# Shaping a nanobody against a TIGR02453 family protein

The starting design is a nanobody modelled with all three binding loops (CDRs) and part of its framework against the target, a TIGR02453 family protein from Eubacteriales. Every structure and every change in binding described here is computed, and none is measured in the lab.

Target: MFEGFSGATVDFMWGIRFNNEKSWFEAHKEEYLTHFQRPMKALANEVYDRFLDKHPDLDLVCKVSRIYRDARRLFGRGPYKDHLWLSLVRPHVEPGSEPVFWFELEPEGWSCGMGFWMAPAVTMAKLRARMDRDPKPMEQLARRLNKQDQFILEGEDYKRPKAAPSPLLQPWYSKKSFALSHSAPHQELLWSHDLADTLVDSFEFLLPYYQYILSLSGDPDPRQA

Starting design: EVQLVESGGGLVQAGGSLRLSCAASGFVFDRHIMGWYRQAPGKQRVVVASIFDAENALYPDSVKGRFTISRDNAKNTVYLQMNSLKPEDTAVYYCAKPIPGSGGKVHWGQGTQVTVSS

Structure prediction before any mutation:
Amino acid sequence: MFEGFSGATVDFMWGIRFNNEKSWFEAHKEEYLTHFQRPMKALANEVYDRFLDKHPDLDLVCKVSRIYRDARRLFGRGPYKDHLWLSLVRPHVEPGSEPVFWFELEPEGWSCGMGFWMAPAVTMAKLRARMDRDPKPMEQLARRLNKQDQFILEGEDYKRPKAAPSPLLQPWYSKKSFALSHSAPHQELLWSHDLADTLVDSFEFLLPYYQYILSLSGDPDPRQA
Amino acid sequence: EVQLVESGGGLVQAGGSLRLSCAASGFVFDRHIMGWYRQAPGKQRVVVASIFDAENALYPDSVKGRFTISRDNAKNTVYLQMNSLKPEDTAVYYCAKPIPGSGGKVHWGQGTQVTVSS
């Protein structure tokens, strides 16, 4: 059962950030395992189990990141990440082809959400075609998002976006890719089981958006007409 | 498209000050962590300041008390005020925007050179 992260979690993240080398990591590996890796795994397992108990038809698996950076993507940094994340994804799909649910813990704060790093162009074209053909389902989802301030619609816009069927849909219609995200500084939430409850509730809130996007897979590609 | 454009670098004598700016666009600025990193030749690229908001700014001991990160959300700009500069502060300074949910990917600026002479 997840019981919270701690000040030792934050101390480790700062430590590896400013001492990003093997000798330091190996000397502090027990702090990493005890206060960061195992609590992240516990959180992931609890959130996954509870979310899937409510939604047994979702074909999701849970992944927890490793601390090691890919040698090809260092960009002059050291070999270790200073953050970890969990994600809920469908197995056996091309990476990036479908949205994911995530929680990420960093030295500065945390984030969670649902969406794409870089959405397939065909998916966004299908979304726009759905809005053209039948705007009401996405209008309901857009209003639902706009009635709260925890999650915001984010993503790169087209330089010259086409006009949406309504002003309410324009932010969605303009996106080349998107995520619905929440970011916050460290807070009391992180130090207790309440974080698990918050993530389950957050993924529940995001689920209708996830399901709507997945439903696009059966649509014809509007760019092939 | 996320764009991060640094400015304000240059040559300064030890003990002097510089203020770096990073003009940001292409995202909802006030909802994101922003940071400054630096990289000296042959060294790792390391963070020297990061900020969520005025109450959540973080610094390594090497610059704490000398460097101050701040942000102006109305101008979509993050700043690094660098005081009491030392020759060991010489580096290329990069504006950085971490990408939530990406597994630790970061949008980087082009960098601005800071050179501190003795």
């Amino acid at each position: 059962m997840f019981e919270g992260f701690s000040g030792a979690t934050v101390d480790f993240m700062w430590g590896i950030r400013f001492n990003n080398e093997k000798s330091w990591f190996e000397a502090h590996k027990e702090e990493y395992l005890t206060h960061f890796q195992r609590p992240m795994k516990a959180l992931a397992n609890e959130v996954y189990d509870r979310f899937l108990d409510k939604h047994p038809d979702l074909d999701l698996v849970c992944k927890v990141s490793r601390i090691y950076r890919d040698a090809r993507r260092l960009f002059g940094r050291g070999p270790y990440k200073d953050h970890l994340w969990l994600s809920l994804v469908r197995p056996h799909v091309e990476p990036g082809s479908e949205p994911v649910f995530w929680f990420e813990l960093e030295p500065e704060g945390w984030s969670c959400g649902m969406g794409f790093w870089m959405a397939p162009a065909v998916t966004m074209a299908k979304l726009r075609a759905r809005m053209d053909r039948d705007p009401k389902p996405m209008e309901q989802l857009a209003r639902r998002l706009n009635k709260q301030d925890q999650f915001i619609l984010e993503g790169e816009d087209y330089k010259r976006p086409k006009a949406a069927p309504s002003p309410l849909l324009q932010p969605w219609y303009s996106k080349k890719s998107f995520a619905l995200s929440h970011s916050a500084p460290h807070q009391e939430l992180l130090w207790s089981h309440d974080l698990a409850d918050t993530l389950v509730d957050s993924f529940e809130f995001l689920l209708p958006y996830y399901q709507y996007i997945l439903s696009l897979s059966g649509d014809p590609d509007p760019r092939q007409a | 498209e996320v764009q991060l454009v640094e400015s304000g670098g240059g040559l300064v004598q030890a003990g002097g000050s510089l203020r770096l700016s990073c003009a940001a666009s292409g995202f909802v600025f006030d909802r994101h962590i922003m940071g400054w990193y630096r990289q000296a030749p042959g060294k790792q690229r390391v963070v020297v300041a990061s900020i969520f908001d005025a109450e959540n700014a973080l610094y390594p001991d090497s610059v704490k008390g000398r460097f101050t990160i701040s942000r102006d959300n109305a101008k979509n700009t993050v700043y690094l005020q660098m005081n009491s500069l030392k020759p060991e502060d010489t580096a290329v300074y990069y504006c950085a925007k971490p990408i939530p949910g990406s597994g630790g990917k970061v949008h980087w600026g082009q960098g601005t050179q800071v050179t501190v002479s003795s």

Numbering runs sequentially along each chain, with no antibody scheme, and residues belong to the binder unless marked as the target's.

CDR1 lies against target Ile152 and Glu154. CDR2 spans target Trp14, Glu108 and the strand from Ser183 to Pro185. CDR3 reaches target Trp102, Glu104 and Trp117, while framework residues Val47 and Pro60 rest on target Phe18.

## CDR3 and its neighbouring loops

Trial 1. What does Tyr59Phe/Gly104Tyr do?

Result: The variant is predicted to bind worse, so the starting design remains the working design. Phe59, like the tyrosine before it, only grazes the target. Tyr104 adds a hydrogen bond to target Arg73 and packing on target Trp85, but Gln44 loses its hydrogen bond to the target Asn20 backbone.

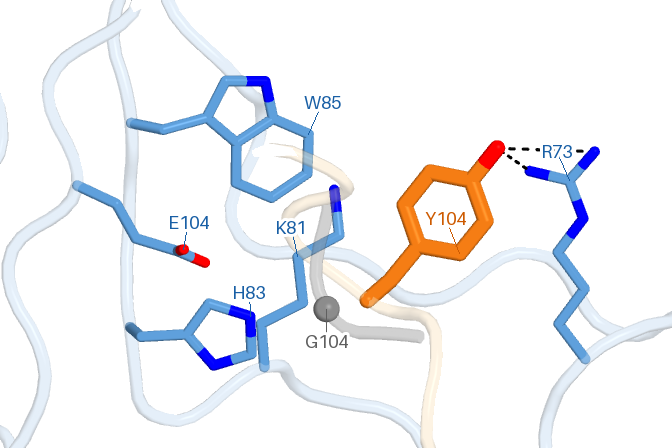
Gly104Tyr is shown near target Arg73 and Trp85, with the old side chain gray, the new one orange and target residues blue. These views use one predicted model apiece and draw its polar contacts as dashes; the text goes by what most predictions agree on, which may be fewer bonds.

Trial 2. How does Phe52Tyr/Gly101Glu fare?

Result: It is far inferior by the score and is dropped. Phe52 originally covers target Ser183 to Pro185, and the Gly101 backbone bonds to target Glu104. The variant cannot be placed reliably, so repulsion between the two glutamates is only a possible explanation.

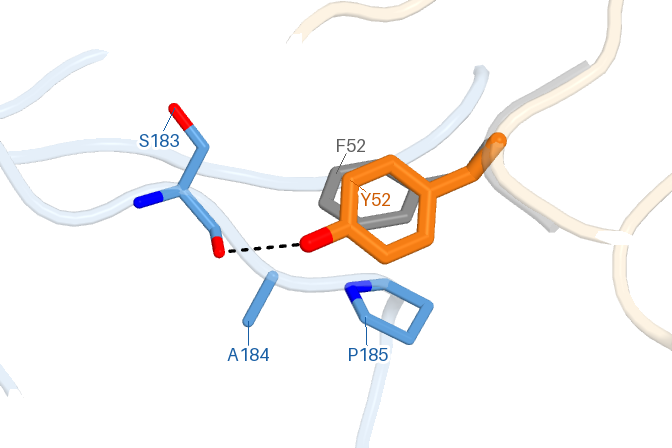
Phe52Tyr is shown with target Ser183, Ala184 and Pro185.

Trial 3. What follows from Leu58Asn/Ser102Gly?

Result: The pair is predicted to be beneficial and enters the working design. Both positions give up packing, 58 on target Trp14 and Glu108, and 102 on target Trp117. New hydrogen bonds join the Gly101 and Gly103 backbones to target Ser111 and His83, and Arg31 to the target Asp149 backbone. The extra glycine may help CDR3 settle, though the edits are not separated here.

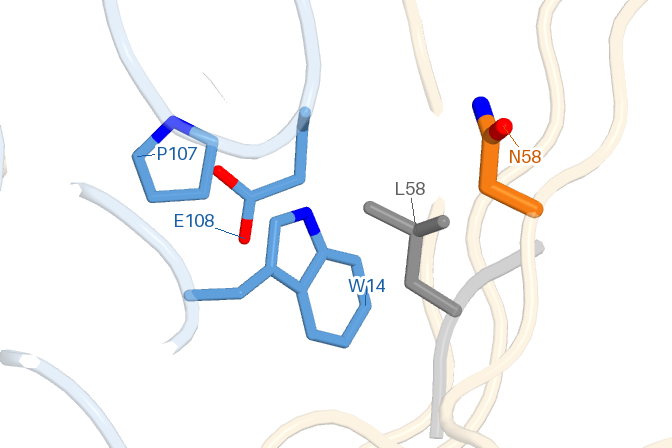
Leu58Asn is shown with target Trp14, Pro107 and Glu108.

Trial 4. What is the effect of Val28Thr/Gly101Phe?

Result: Predicted binding is worse, and neither edit is kept. Thr28 preserves valine's contact with target Ile152. Phe101 lies against target Val100 and Trp102, but its backbone no longer bonds to target Ser111, which may outweigh the added packing.

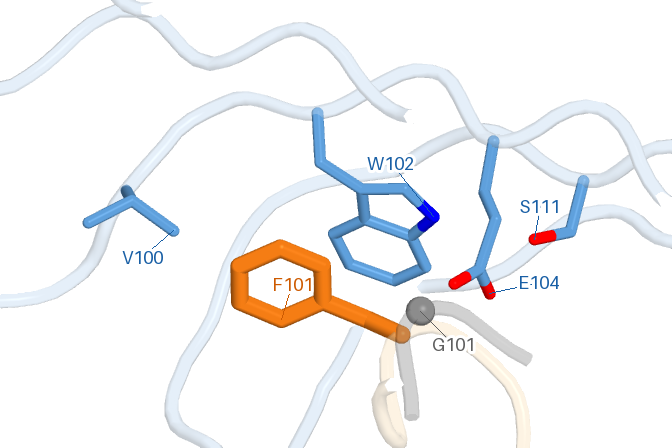
Gly101Phe is shown with target Val100, Trp102, Glu104 and Ser111.

## Across the target's strands and helix

Trial 5. How does Arg31Met/Asn56Val compare?

Result: It is predicted to bind far worse and is set aside. Arg31 hydrogen-bonds to the backbone of target Asp149 and Gln150, which methionine's side chain cannot reproduce, while Asn56 rests on target Pro185. With no dependable pose for the variant, the cause stays uncertain.

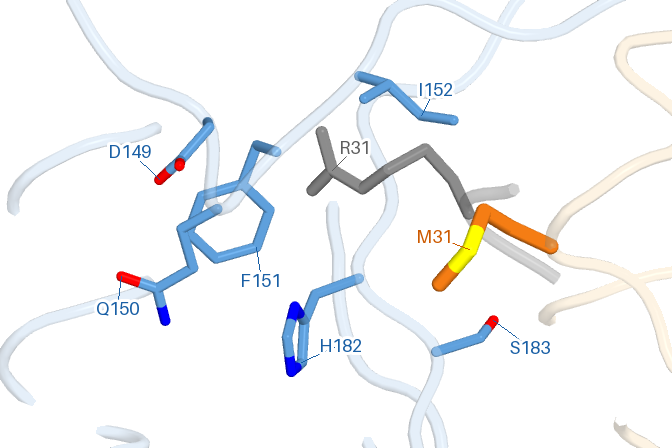
Arg31Met is shown with target Asp149, Gln150 and Ile152.

Trial 6. What happens with Phe27Tyr/Lys105Val?

Result: The pair is predicted to be deleterious, leaving the working design unchanged. Position 27 loses a faint contact with target Glu154, and position 105 loses its packing on target Trp117. Valine may be too short to reach that ring.

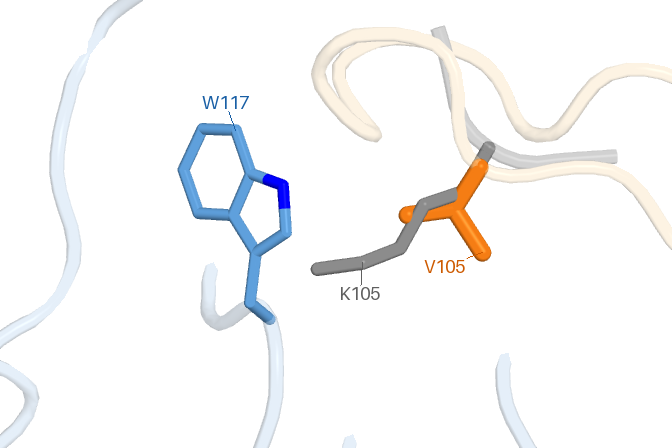
Lys105Val is shown with target Trp117.

Trial 7. What does Asn58Ile do alone?

Result: It is inferior by the score, so Asn58 stays. Asparagine only brushes target Trp14, whereas isoleucine contacts target Trp14, Phe18, Pro107 and Glu108. Meanwhile Gly101 loses its bond to target Ser111, suggesting that extra packing here can disturb the fit elsewhere.

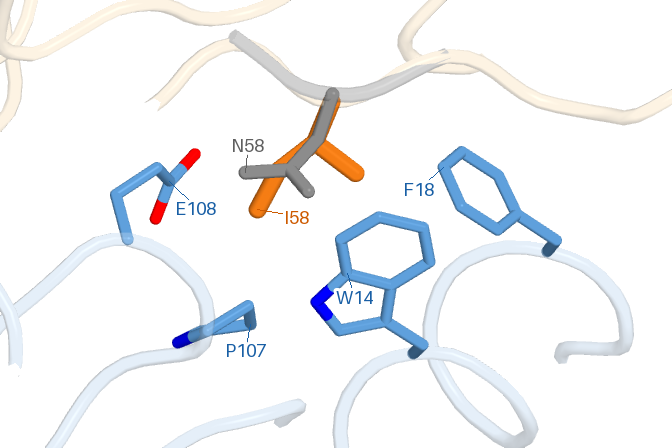
Asn58Ile is shown with target Trp14, Phe18, Pro107 and Glu108, with the old binder laid onto the new pose.

## CDR1 and the CDR3 backbone

Trial 8. How does Arg31Tyr/Gly103Arg fare?

Result: This variant is predicted to bind far worse and is discarded. Arg103 keeps glycine's backbone bonds to target His83 and Glu104 and adds contact with target Trp85. Tyr31 still meets target Ile152 but lacks arginine's bonds to the target backbone, a plausible cost.

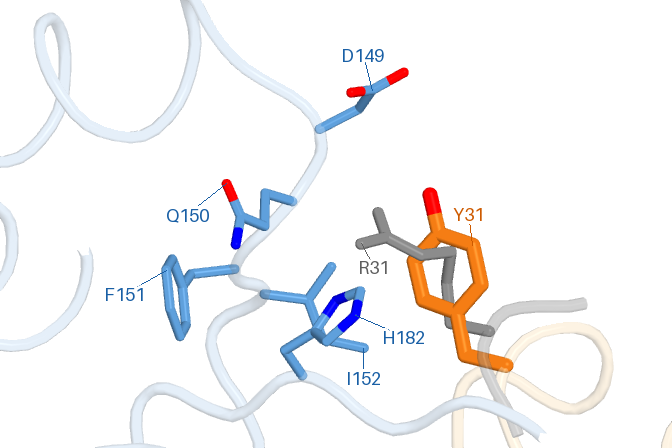
Arg31Tyr is shown with target Asp149, Gln150 and Ile152.

Trial 9. What comes of Gly104Ser?

Result: The edit is predicted to be strongly deleterious, and Gly104 stays. Both residues only skim the surface near target His83, but with serine present, Gly101 loses its bond to target Ser111. The loop may need a backbone shape that glycine adopts most easily.

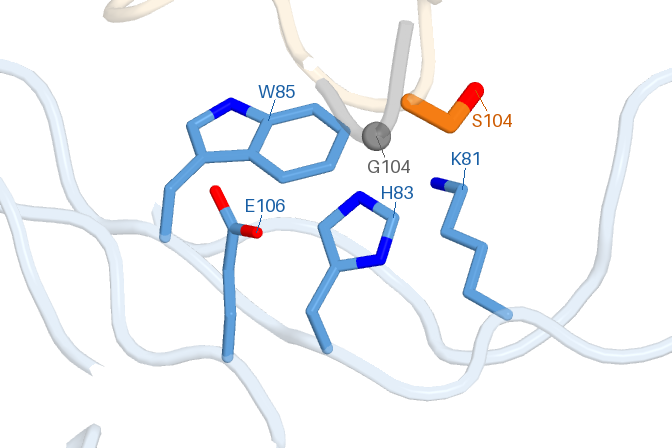
Gly104Ser is shown with target Lys81, His83 and Trp85.

Trial 10. What about Arg31Gln/Gly103Tyr?

Result: Far inferior by the score, the pair is dropped. Gln31 retains contact with target Ile152 but not arginine's hydrogen bonds. Tyr103 trades backbone bonds to target His83 and Glu104 for packing on target Trp85 and Ser87. Gly104 picks up a bond to target Glu104, but Gly101 loses target Ser111. Either edit could be responsible.

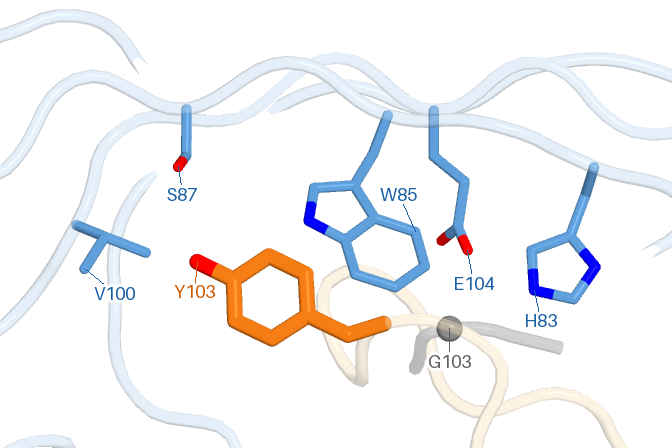
Gly103Tyr is shown with target His83, Trp85, Ser87 and Glu104.

Trial 11. What does Val28Pro/Pro98Lys change?

Result: The variant is predicted to bind better and becomes the working design. Pro28 sits on target Ile152 as valine does. Where Pro98 hardly reaches target Glu106, Lys98 forms salt bridges with target Glu106 and Glu108, despite the like charge of nearby target Arg17. Ser50 also gains a hydrogen bond to that arginine. Charge pairing is a likely contributor, though Pro28 may help too.

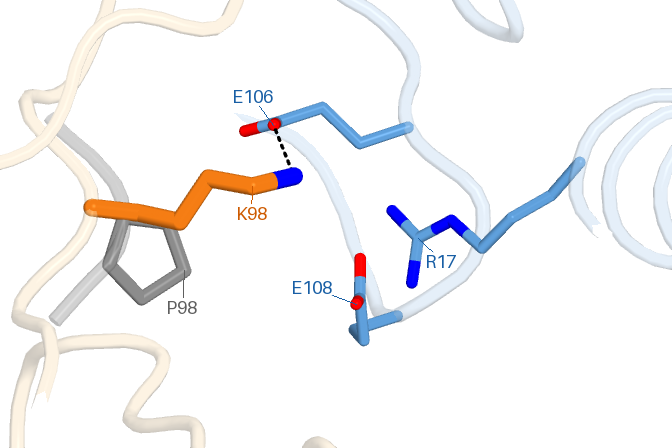
Pro98Lys is shown with target Arg17, Glu106 and Glu108.

Trial 12. How does Gly101Phe fare by itself?

Result: It is predicted to bind worse, so Gly101 remains. The ring again meets target Val100 and Trp102 while the backbone bond to target Ser111 disappears, and Ile99 comes off target Trp117. Making room for the ring seems to displace the loop.

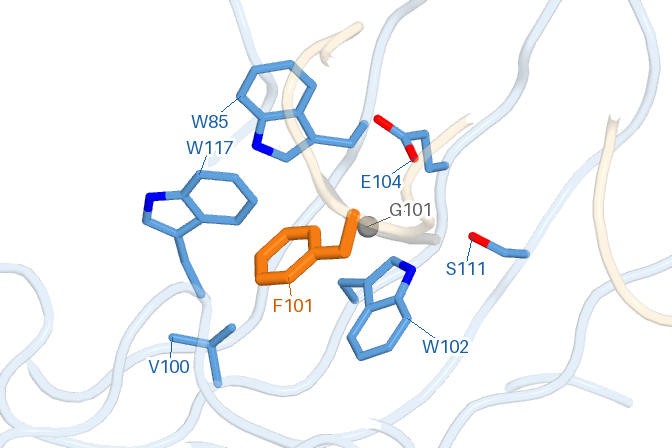
Gly101Phe is shown with target Val100, Trp102, Ser111 and Trp117.

## CDR2 and the wider contact surface

Trial 13. What is the effect of Asn58Leu/Lys105Leu?

Result: The pair is inferior by the score and is not adopted. The leucines preserve packing on target Trp14 and Trp117, respectively. Elsewhere Ser50 loses its bond to target Arg17, and Asn56 replaces Asp53 against target Pro185, suggesting a shift in CDR2.

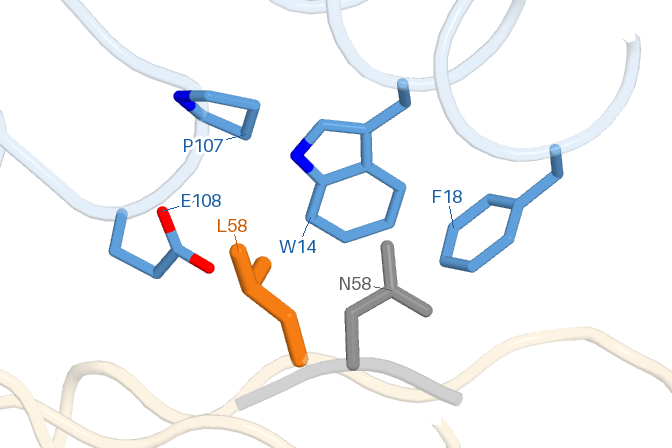
Asn58Leu is shown with target Trp14, Phe18 and Glu108.

Trial 14. What happens with Phe52Trp/Asp53Tyr?

Result: Predicted binding is far worse, and the working design stands. Trp52 still covers target Ser183 to Pro185, and Tyr53 still meets that proline. Position 52 loses contact with target Glu108, however, and Ser50 loses its bond to target Arg17. The larger rings may fit poorly here.

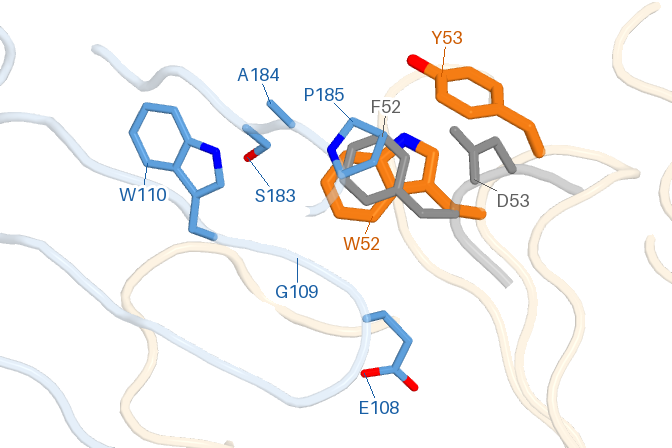
Phe52Trp/Asp53Tyr is shown with target Glu108, Ser183, Ala184 and Pro185.

Trial 15. How does Arg31Lys/Gly104Leu compare?

Result: These edits are predicted to be deleterious together and are left behind. Lys31 gains a salt bridge with target Asp149 but loses the bond to the target Gln150 backbone. Leu104 presses on target His83, which glycine only grazes. Ser50 loses its bonds to target Arg17 and Glu108, perhaps outweighing these gains and a new salt bridge from Lys97 to target Glu154.

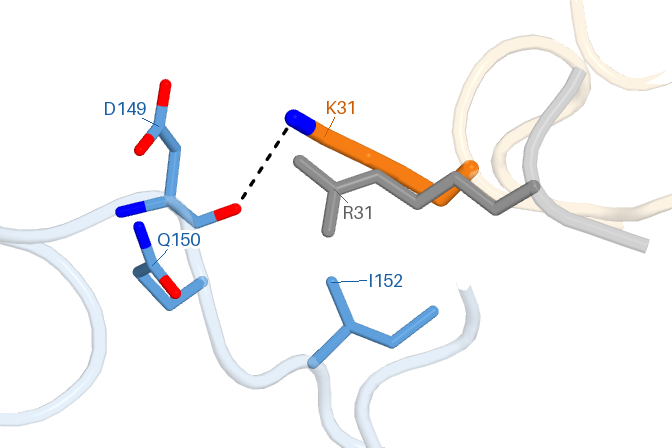
Arg31Lys is shown with target Asp149, Gln150 and Ile152.

Trial 16. What follows from Asn56Leu/Asn58Phe?

Result: The variant is predicted to bind far worse, so both asparagines stay. Leu56 settles on target Pro185, and Phe58 adds contact with target Glu108. Val47 and Ser50 both lose contacts with target Arg17, so the hydrophobic bulk may unseat neighbouring residues.

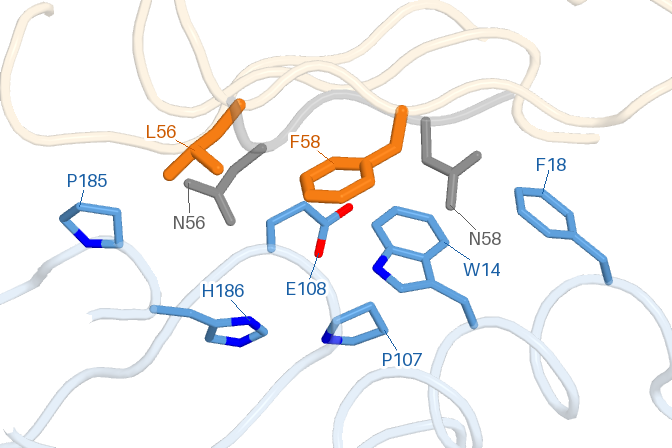
Asn56Leu/Asn58Phe is shown with target Trp14, Glu108 and Pro185.

Trial 17. What does Lys105Leu do alone?

Result: It is superior by the score and joins the working design. Leucine keeps lysine's contact with target Trp117, and Asn56 gains packing on target Glu108. An uncharged side chain of sufficient reach plausibly suits the tryptophan ring. This also points to Asn58Leu as the liability in trial 13.

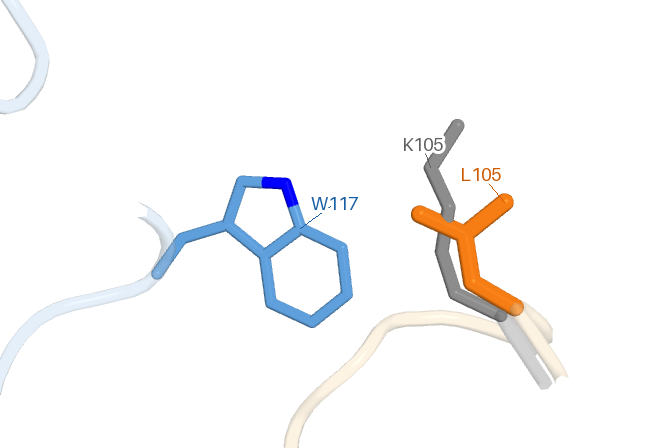
Lys105Leu is shown with target Trp117.

## The whole interface

The best design carries Val28Pro/Leu58Asn/Pro98Lys/Ser102Gly/Lys105Leu. It is predicted to bind far better than the starting design, and its interface is modelled with confidence.

Final design: EVQLVESGGGLVQAGGSLRLSCAASGFPFDRHIMGWYRQAPGKQRVVVASIFDAENANYPDSVKGRFTISRDNAKNTVYLQMNSLKPEDTAVYYCAKKIPGGGGLVHWGQGTQVTVSS

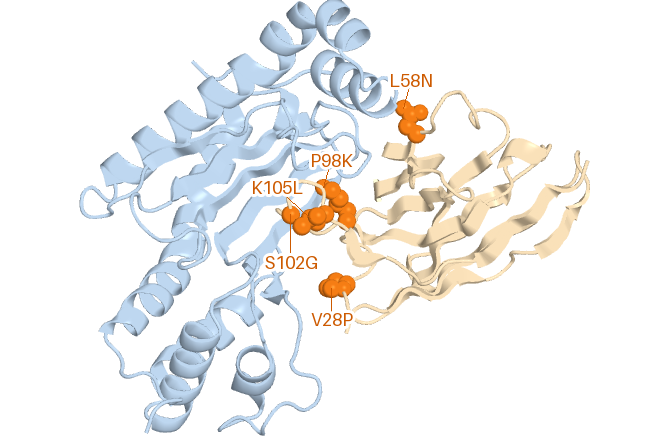
The final complex is shown with the target pale blue, the binder pale orange and side chains that differ from the start as orange spheres.

The predictions favor a glycine-rich CDR3 whose backbone, at Gly101 and Gly103, bonds to target His83, Glu104 and Ser111. On either side, they favor leucine at 105 against target Trp117 and, apparently, a positive charge at 98 beside target Glu106, although Lys98 is tested only alongside Pro28.

In CDR1, the favored design sets Pro28 and Arg31 on target Ile152, with the arginine bonding to the target backbone. In CDR2, it keeps Phe52 over target Ser183 to Pro185, a small polar Asn58 beside target Trp14, and Ser50 bonded to target Arg17 and Glu108.

The predictions disfavor phenylalanine at 101, even a small side chain at 104, and hydrophobic residues at 58. Paired edits also caution against replacing Arg31 or Gly103, or enlarging positions 52 and 53. On this target, added packing is generally not favored when it costs the hydrogen bonds made by Ser50 or the CDR3 backbone.